# Side-chain swaps in a nanobody against a CesT family chaperone

## The starting design

The target was a CesT family type III secretion system chaperone from Noviherbaspirillum.

Target sequence: MTETEFKNLCRQLSQSLGQADCESLGTSGRVQIDGIDLALFFDEQDSPDVLYCYVDMGPIPEESRLSAWEQLLVMNLLSGAKTNGVYSLDPASGHGLFVVHFMLPEKIEPETLAAAFRIYAQQAKAFQASLQEDADGGGMAGAAVSERAQFFNGMA

Starting nanobody: QVQLQESGGGLVQAGGSLRLSCTTSGLLHRLSEISWFRQAPGEEREFVGAIIIVSRITDYADSVKGRFTISRDNAKNTFYLQMNSLKTEDTAVYYCAALRPFGKPRESEYAYWGQGTQVTVSS

Co-folded model of the target and the binder:
């Protein structure tokens, strides 16, 4: 994919996502969907065949850290082909992070990418909500772990 | 981890030119922006300019617009600050810094900083 194709893809994605500004995604590499920050990276010189997508899963409260980290690891086990990405941590901020690499992005329909991004935003929003519920009164019980795994997958 | 290292500082006469380098060690796709800051003795650190990696769009402080240019080496993870028409008030320690994909463009958000390189402009 060329830089020109990347910028055109970003316009089409912004249109499919209902963004009022269709130029900012290709300019900043950033978009917000339902309050969830996503970032795109593309560099024709470094990785012409890869579109990197990052999803900010939000801050992880210290009191929930161990449980949240376990949940992210379990989500990697359970999410397989559904999301085609990896749950991780941003080592500098401690935020949860979701990373997906799209190979040969010029062959992927913009509407397919837009649909995937909406799913990623929904999953991040669900994860953030589960952390707030745990902070308000949740324990680290086995039932709580099962509830979080179900919550992250949205269908489990 | 991403590490940044500046080079190319030195002594130059007013009206002269100097090119600073910022070499990144690490995966470029973990960064959204490379920026230059400077700090003169006894002053607060100030923004000089930035390049957005995905678009190569640059932005500059008003004090350096038209004189300074940020660019990237096509074959390397190296970013340049070309400084032309230098003035004595450009004397400072220059730092390169990097934002992560979700960092906002403010000084407290830059996750990675170089050690700095001294630029001295004599009259």
């Amino acid at each position: 994919m060329t830089e020109t194709e990347f910028k055109n893809l970003c316009r089409q994605l912004s249109q499919s996502l209902g963004q009022a500004d269709c130029e900012s995604l290709g300019t900043s590499g950033r978009v917000q969907i339902d309050g969830i920050d996503l970032a795109l990276f593309f560099d024709e010189q470094d990785s012409p065949d890869v579109l990197y997508c990052y999803v900010d899963m939000g801050p992880i409260p210290e009191e929930s850290r161990l449980s949240a980290w376990e949940q992210l690891l379990v989500m990697n086990l359970l999410s397989g082909a559904k999301t085609n990405g990896v749950y991780s941590l941003d080592p500098a901020s401690g935020h949860g992070l979701f990373v997906v690499h799209f190979m040969l992005p010029e062959k992927i329909e913009p509407e397919t990418l837009a649909a995937a991004f909406r799913i990623y935003a929904q999953q991040a929003k669900a994860f953030q909500a589960s952390l707030q519920e745990d902070a308000d009164g949740g324990g680290m019980a086995g039932a709580a772990v099962s509830e979080r795994a179900q919550f992250f997958n949205g269908m489990a | 981890q991403v590490q940044l290292q500046e080079s190319g500082g030195g002594l130059v006469q007013a009206g002269g030119s100097l090119r600073l380098s910022c070499t990144t060690s690490g995966l470029l796709h973990r960064l959204s922006e490379i920026s230059w800051f400077r700090q003169a003795p006894g002053e607060e650190r100030e923004f000089v300019g930035a390049i957005i990696i995905v678009s190569r769009i640059t932005d500059y402080a008003d004090s350096v617009k038209g004189r300074f240019t940020i660019s990237r080496d096509n074959a390397k993870n190296t970013f340049y600050l070309q400084m032309n028409s230098l003035k004595t008030e450009d004397t400072a320690v220059y730092y390169c810094a990097a934002l992560r994909p979700f960092g906002k463009p403010r000084e407290s958000e830059y996750a990675y900083w170089g050690q700095g390189t001294q630029v001295t402009v004599s009259s």

All structures and binding effects were computed, and none was measured experimentally. Numbering runs sequentially along each chain and follows no antibody scheme.

The nanobody lay across the target's strands. In CDR1, His29 packed on target Phe41 and Tyr52. CDR2 touched target Phe41 and helical Thr27, while its Arg56 paired with target Glu3 and Asp43. In CDR3, Phe102 rested on the sheet, flanked by backbone hydrogen bonds to target Arg30. Each step altered the best design so far, called the reference, and was compared with it.

## The loops over the target's sheet

In step 1, swapping binder His29 to Trp was predicted to weaken binding. Histidine had packed on target Phe41 and Tyr52 and made a backbone hydrogen bond to target Tyr54. The variant had no reliable pose, so crowding by the larger indole was only a possible explanation.

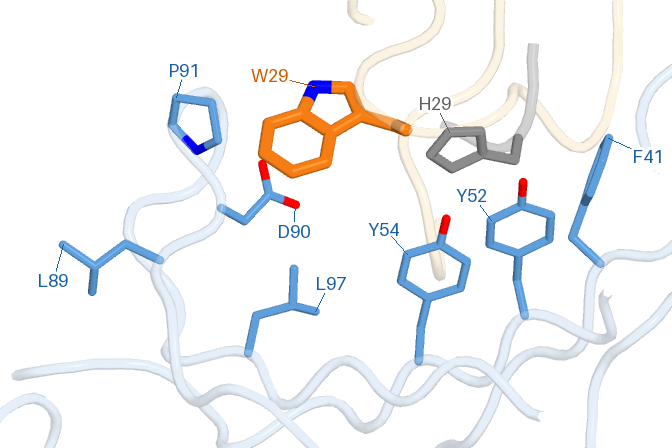
His29 to Trp is overlaid on the earlier pose near target Phe41, Tyr52 and Tyr54, with the old side chain gray, the new one orange and target residues blue. Here and below, any dashes link polar atoms that lie close in one sampled model; some don't hold up in repeat predictions, and the text doesn't count them.

Step 2 combined binder His29 to Arg with Val54 to Pro, and predicted binding weakened. Both original residues had touched target Phe41. Arginine adds charge and proline restricts the backbone, but the placement was uncertain and neither swap could be singled out.

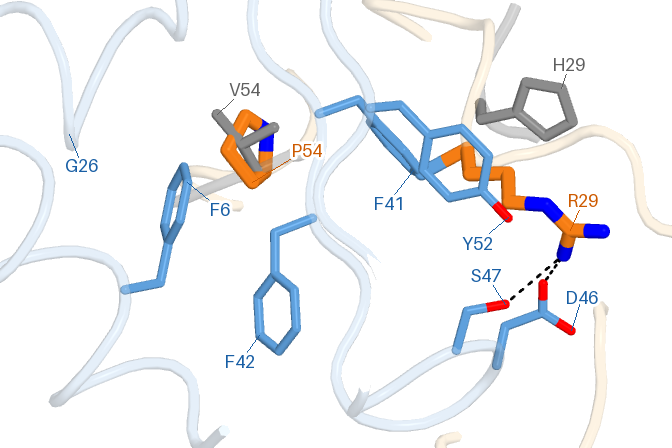
Val54 to Pro and His29 to Arg are shown with target Phe6, Phe41 and Tyr52.

Binder Gly103 to Met, in step 3, was predicted to weaken binding. The glycine backbone had hydrogen-bonded to target Arg30. No dependable pose emerged to show why methionine fared worse.

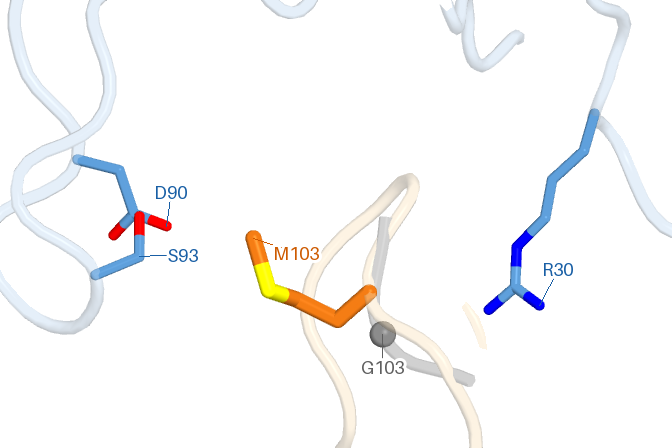
Gly103 to Met is shown with target Arg30, Asp90 and Ser93.

Step 4 swapped binder Ile57 to Leu and Phe102 to Val, weakening predicted binding. Isoleucine had touched target Thr27, while phenylalanine covered target Asp37 to Ala39, Tyr54 to Asp56 and Leu97. Valine may have been too short for that patch, although the paired swap and uncertain pose left this unresolved.

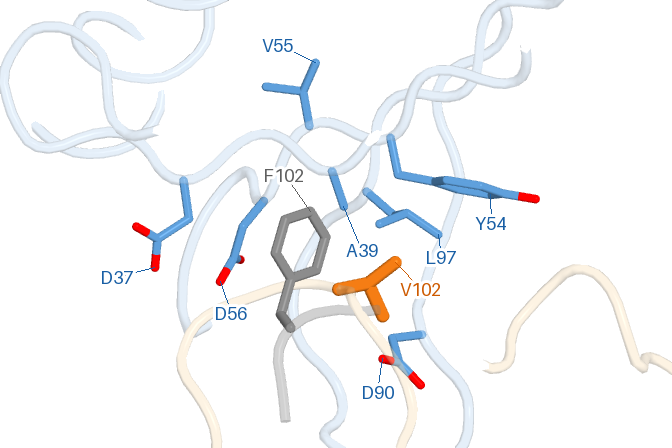
Phe102 to Val is overlaid on the earlier pose near target Ala39, Tyr54 and Leu97.

## CDR2 and the interface rim

In step 5, binder Ile53 to Leu was predicted to strengthen binding, and the variant became the reference. Both residues packed on target Phe41, so the contacts did not explain the gain. Leucine branches farther from the backbone and may have met the ring more comfortably.

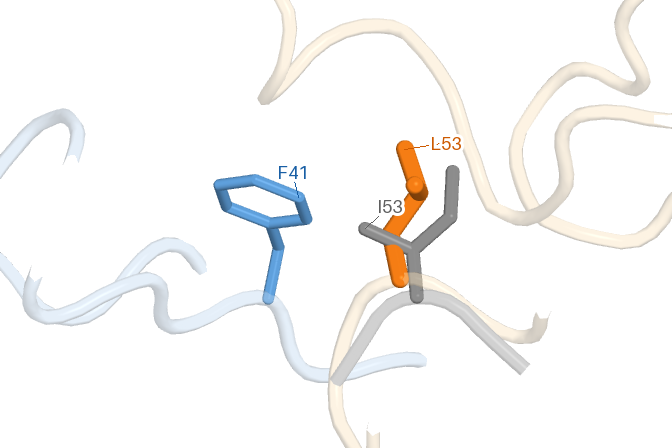
Ile53 to Leu is shown with target Phe41.

Step 6, binder Pro105 to Ser, left predicted binding essentially unchanged. Neither residue at this CDR3 position made lasting contact with the target, and proline was retained.

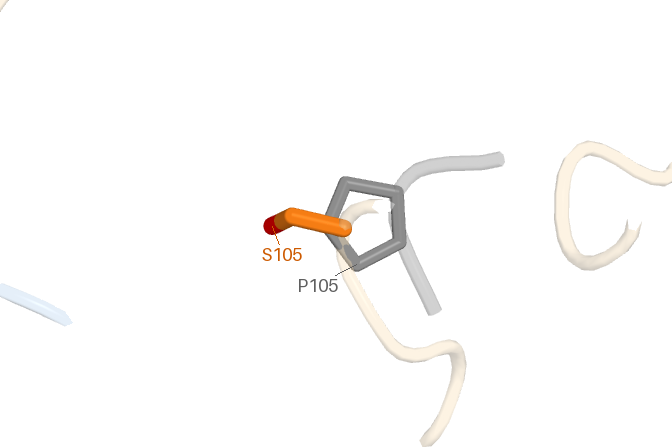
Pro105 to Ser is shown with no target residue close enough to draw.

In step 7, binder Val54 to Glu was predicted to weaken binding greatly. Valine in the current reference packed on Phe6 of a target helix. The variant could not be placed confidently, but a carboxylate would probably be costly to bury against that ring.

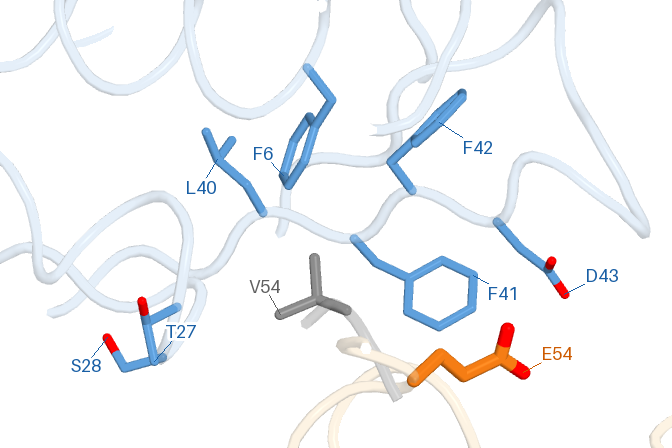
Val54 to Glu is shown with target Phe6, Leu40 and Phe41.

Step 8 changed binder Arg56 to Ser and weakened predicted binding. Arginine had formed salt bridges with target Glu3 and Asp43, whereas the short, neutral serine made no consistent contact. Losing those pairings plausibly mattered in this background.

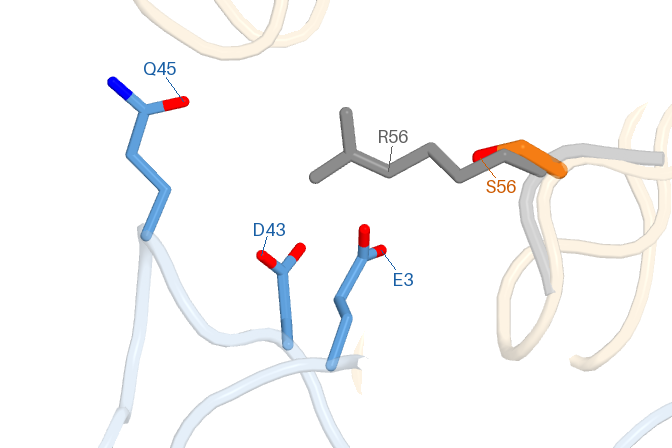
Arg56 to Ser is shown with target Glu3, Asp43 and Gln45.

Binder Leu53 to Val, in step 9, was predicted to weaken binding. Leucine had packed on target Phe41, and the variant lacked a trustworthy pose. Valine is shorter and, like isoleucine, branches next to the backbone, suggesting that leucine's shape suited this site.

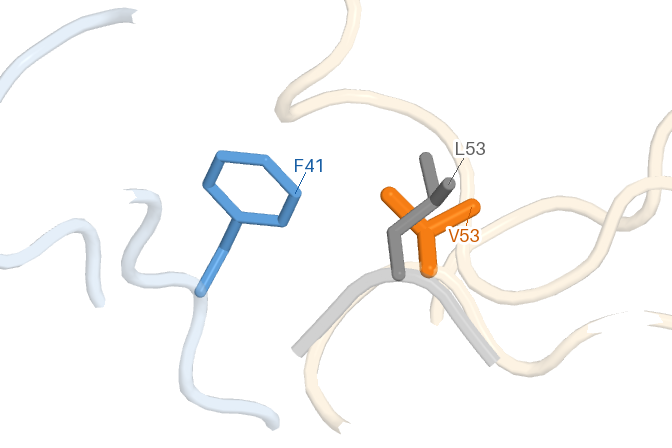
Leu53 to Val is shown with target Phe41.

In step 10, binder Val54 to Ile weakened predicted binding. Isoleucine kept the contact with target Phe6 and also reached target Gly29, Leu40 and Phe41. The wider contact brought no benefit, perhaps because the site had little spare room.

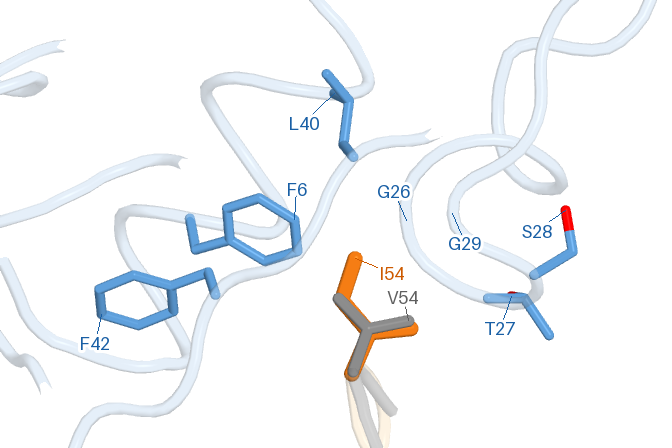
Val54 to Ile is shown with target Phe6, Gly29 and Leu40.

## CDR3 and the Thr27 contact

Step 11, binder Gly103 to Asp, made little difference to predicted binding and was not adopted. The backbone bond to target Arg30 survived, so glycine was not essential, but the new carboxylate lay near the like-charged target Asp90. Binder Phe102 gained contact with that aspartate and lost target Asp37 and Leu38, while binder Arg56 lost its bridge to target Asp43.

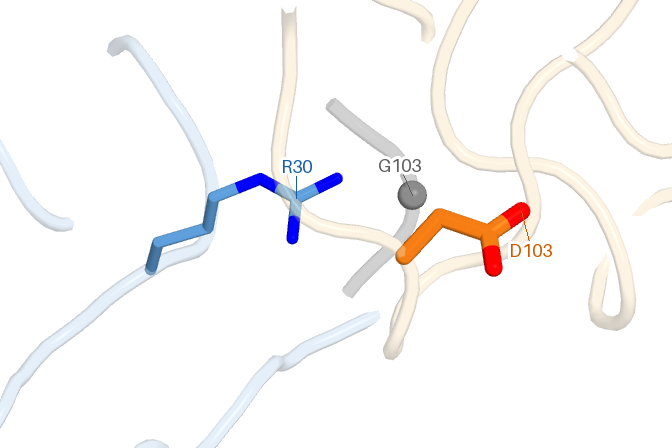
Gly103 to Asp is shown with target Arg30.

Together, binder Ser55 to Asn and Phe102 to Leu were predicted to weaken binding in step 12. Asparagine preserved serine's packing and hydrogen bond to the backbone of target Thr27. Leucine covered most of phenylalanine's patch but missed target Leu97. These small differences did not establish which swap was responsible.

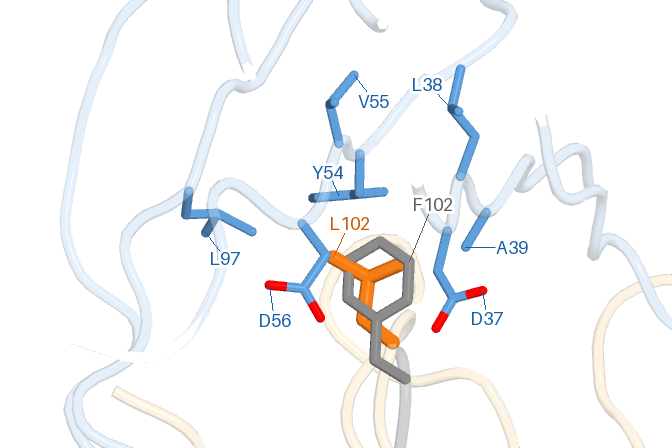
Phe102 to Leu is shown with target Ala39, Tyr54 and Leu97.

In step 13, binder Ile57 to Tyr left predicted binding about level. Both side chains packed on target Thr27, and the ring found no further partner. The reference stayed as it was.

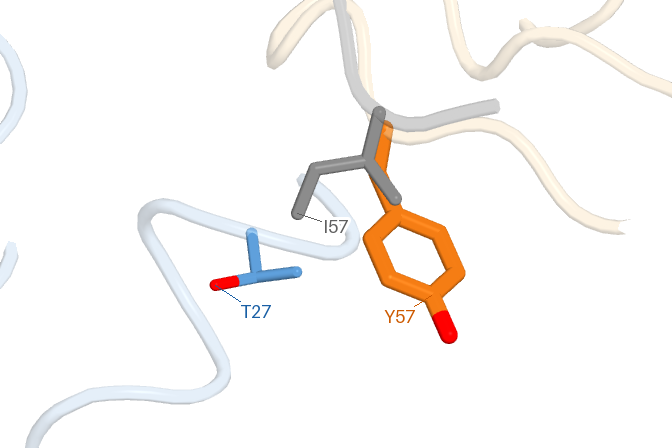
Ile57 to Tyr is shown with target Thr27.

Step 14 paired binder Ile57 to Gln with Arg100 to Ser and was predicted to strengthen binding. Both were carried forward. Glutamine still packed on target Thr27. Arginine had bridged to target Asp90 and packed on Ala92, whereas serine only grazed these residues and target Arg30. The contacts did not account for the improvement, and neither swap was tested alone.

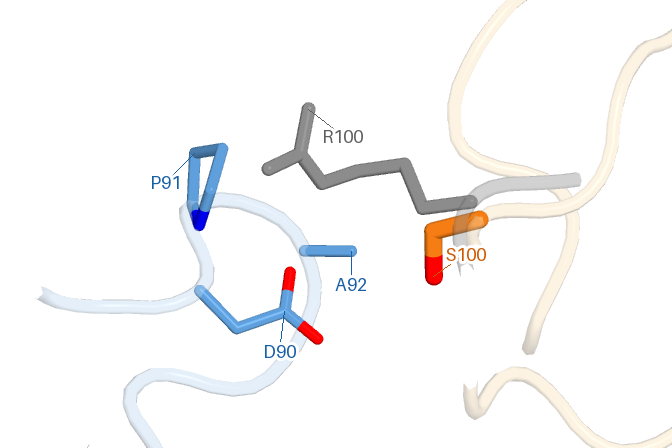
Arg100 to Ser is shown with target Asp90, Pro91 and Ala92.

## The surface around Phe41 and Tyr54

In step 15, binder Arg30 to Leu with Arg56 to Gly had no clear effect on predicted binding, and neither was kept. Binder position 30 only brushed target Tyr54 before and after. Glycine gave up the salt bridge to target Glu3, while binder Ala111 gained packing on target Ala92. The bridge thus appeared dispensable in this combination.

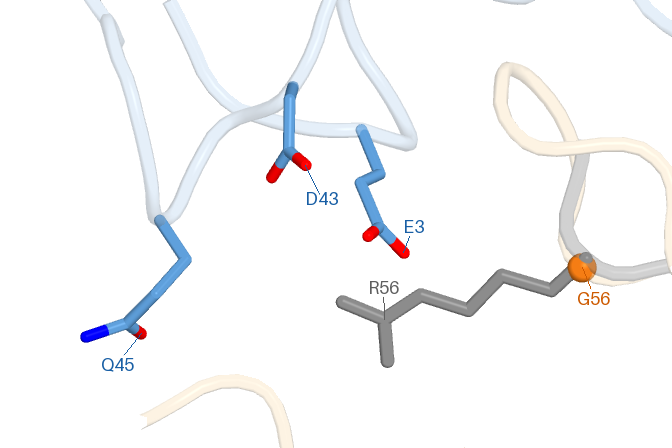
Arg56 to Gly is shown with target Glu3, Asp43 and Gln45.

Step 16, binder His29 to Met with Val54 to Leu, was predicted to weaken binding. Methionine packed on target Tyr54 and Pro91, losing histidine's contacts with Phe41 and Tyr52 and its backbone bond. Leucine kept target Phe6 but traded Ser28 for Phe41 and Phe42. Binder Arg30 newly engaged target Phe41, Asp46 and Tyr52, while binder Leu53 left Phe41 and Ser55 lost its bond to target Thr27. Together, the swaps seemed to shift both loops into a poorer fit.

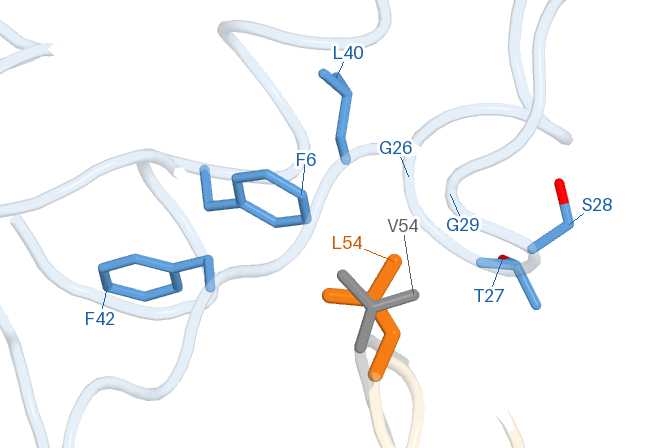
Val54 to Leu is shown with target Phe6, Ser28 and Phe42.

In step 17, binder Leu31 to Lys with Pro101 to Gln sharply weakened predicted binding. Leucine had only skimmed target Phe41, but proline had packed on target Tyr54 and made a backbone bond to target Arg30. With no convincing pose, a loosened CDR3 and a poorly placed lysine were both possible causes.

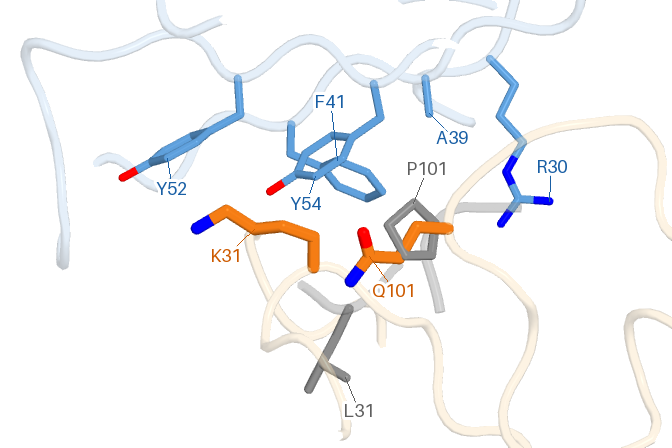
Pro101 to Gln and Leu31 to Lys are shown with target Arg30, Phe41 and Tyr54.

In step 18, binder Phe102 to Leu was predicted to strengthen binding greatly and was adopted. Leucine gave up target Val55 and Leu97, kept the rest of the patch and added a backbone hydrogen bond to target Arg30. Binder Lys104 gained a salt bridge to target Asp37, and binder Ala111 packed on target Ala92. The smaller side chain may have let CDR3 settle more closely. The contrast with step 12 could reflect the Ser55 swap there or the intervening changes at binder positions 57 and 100.

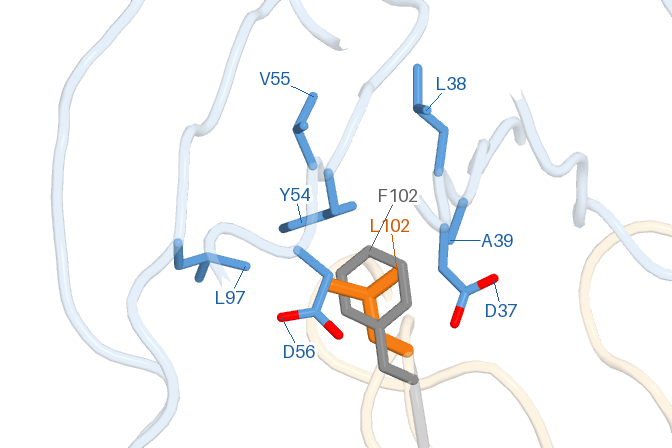
Phe102 to Leu is shown with target Asp37, Ala39, Tyr54 and Leu97.

## The final interface

The best design carried Ile53 to Leu, Ile57 to Gln, Arg100 to Ser and Phe102 to Leu. Its interface was confidently modelled, and its predicted binding was far stronger than that of the start.

Final nanobody: QVQLQESGGGLVQAGGSLRLSCTTSGLLHRLSEISWFRQAPGEEREFVGAIILVSRQTDYADSVKGRFTISRDNAKNTFYLQMNSLKTEDTAVYYCAALSPLGKPRESEYAYWGQGTQVTVSS

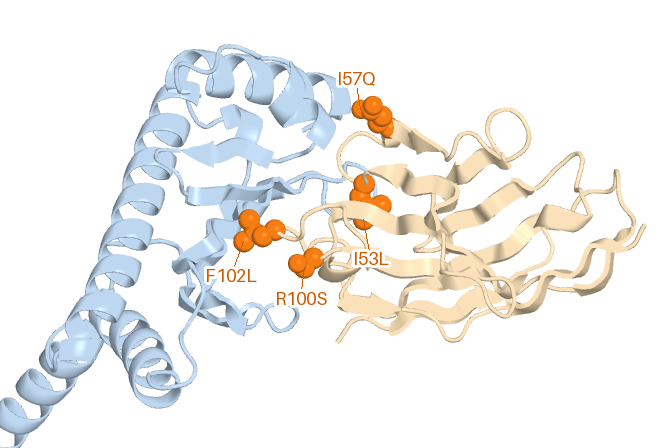
The final complex is shown with the target pale blue, the binder pale orange and the side chains that differ from the start as orange spheres.

The predictions favored closely fitting side chains against the target's aromatic residues: binder His29 on Phe41 and Tyr52, Leu53 on Phe41, Val54 on Phe6, and Pro101 and Leu102 on Tyr54. The CDR3 backbone bonded to target Arg30, and binder Ser55 to the backbone of target Thr27. Around these, binder Lys104, Arg56 and Arg72 met target Asp37, Glu3 and Asp43, respectively. Neutral, polar residues suited binder positions 57 and 100 as a pair, with Ser100 hydrogen-bonding to target Asp90 in the final model.

The predictions disfavored valine at binder position 53, methionine at 103, and charge or extra bulk at 54. Every variant replacing binder His29 or Pro101 also fared worse, although most carried a second swap. On this target, the fit of a side chain appeared to matter more than how many residues it touched.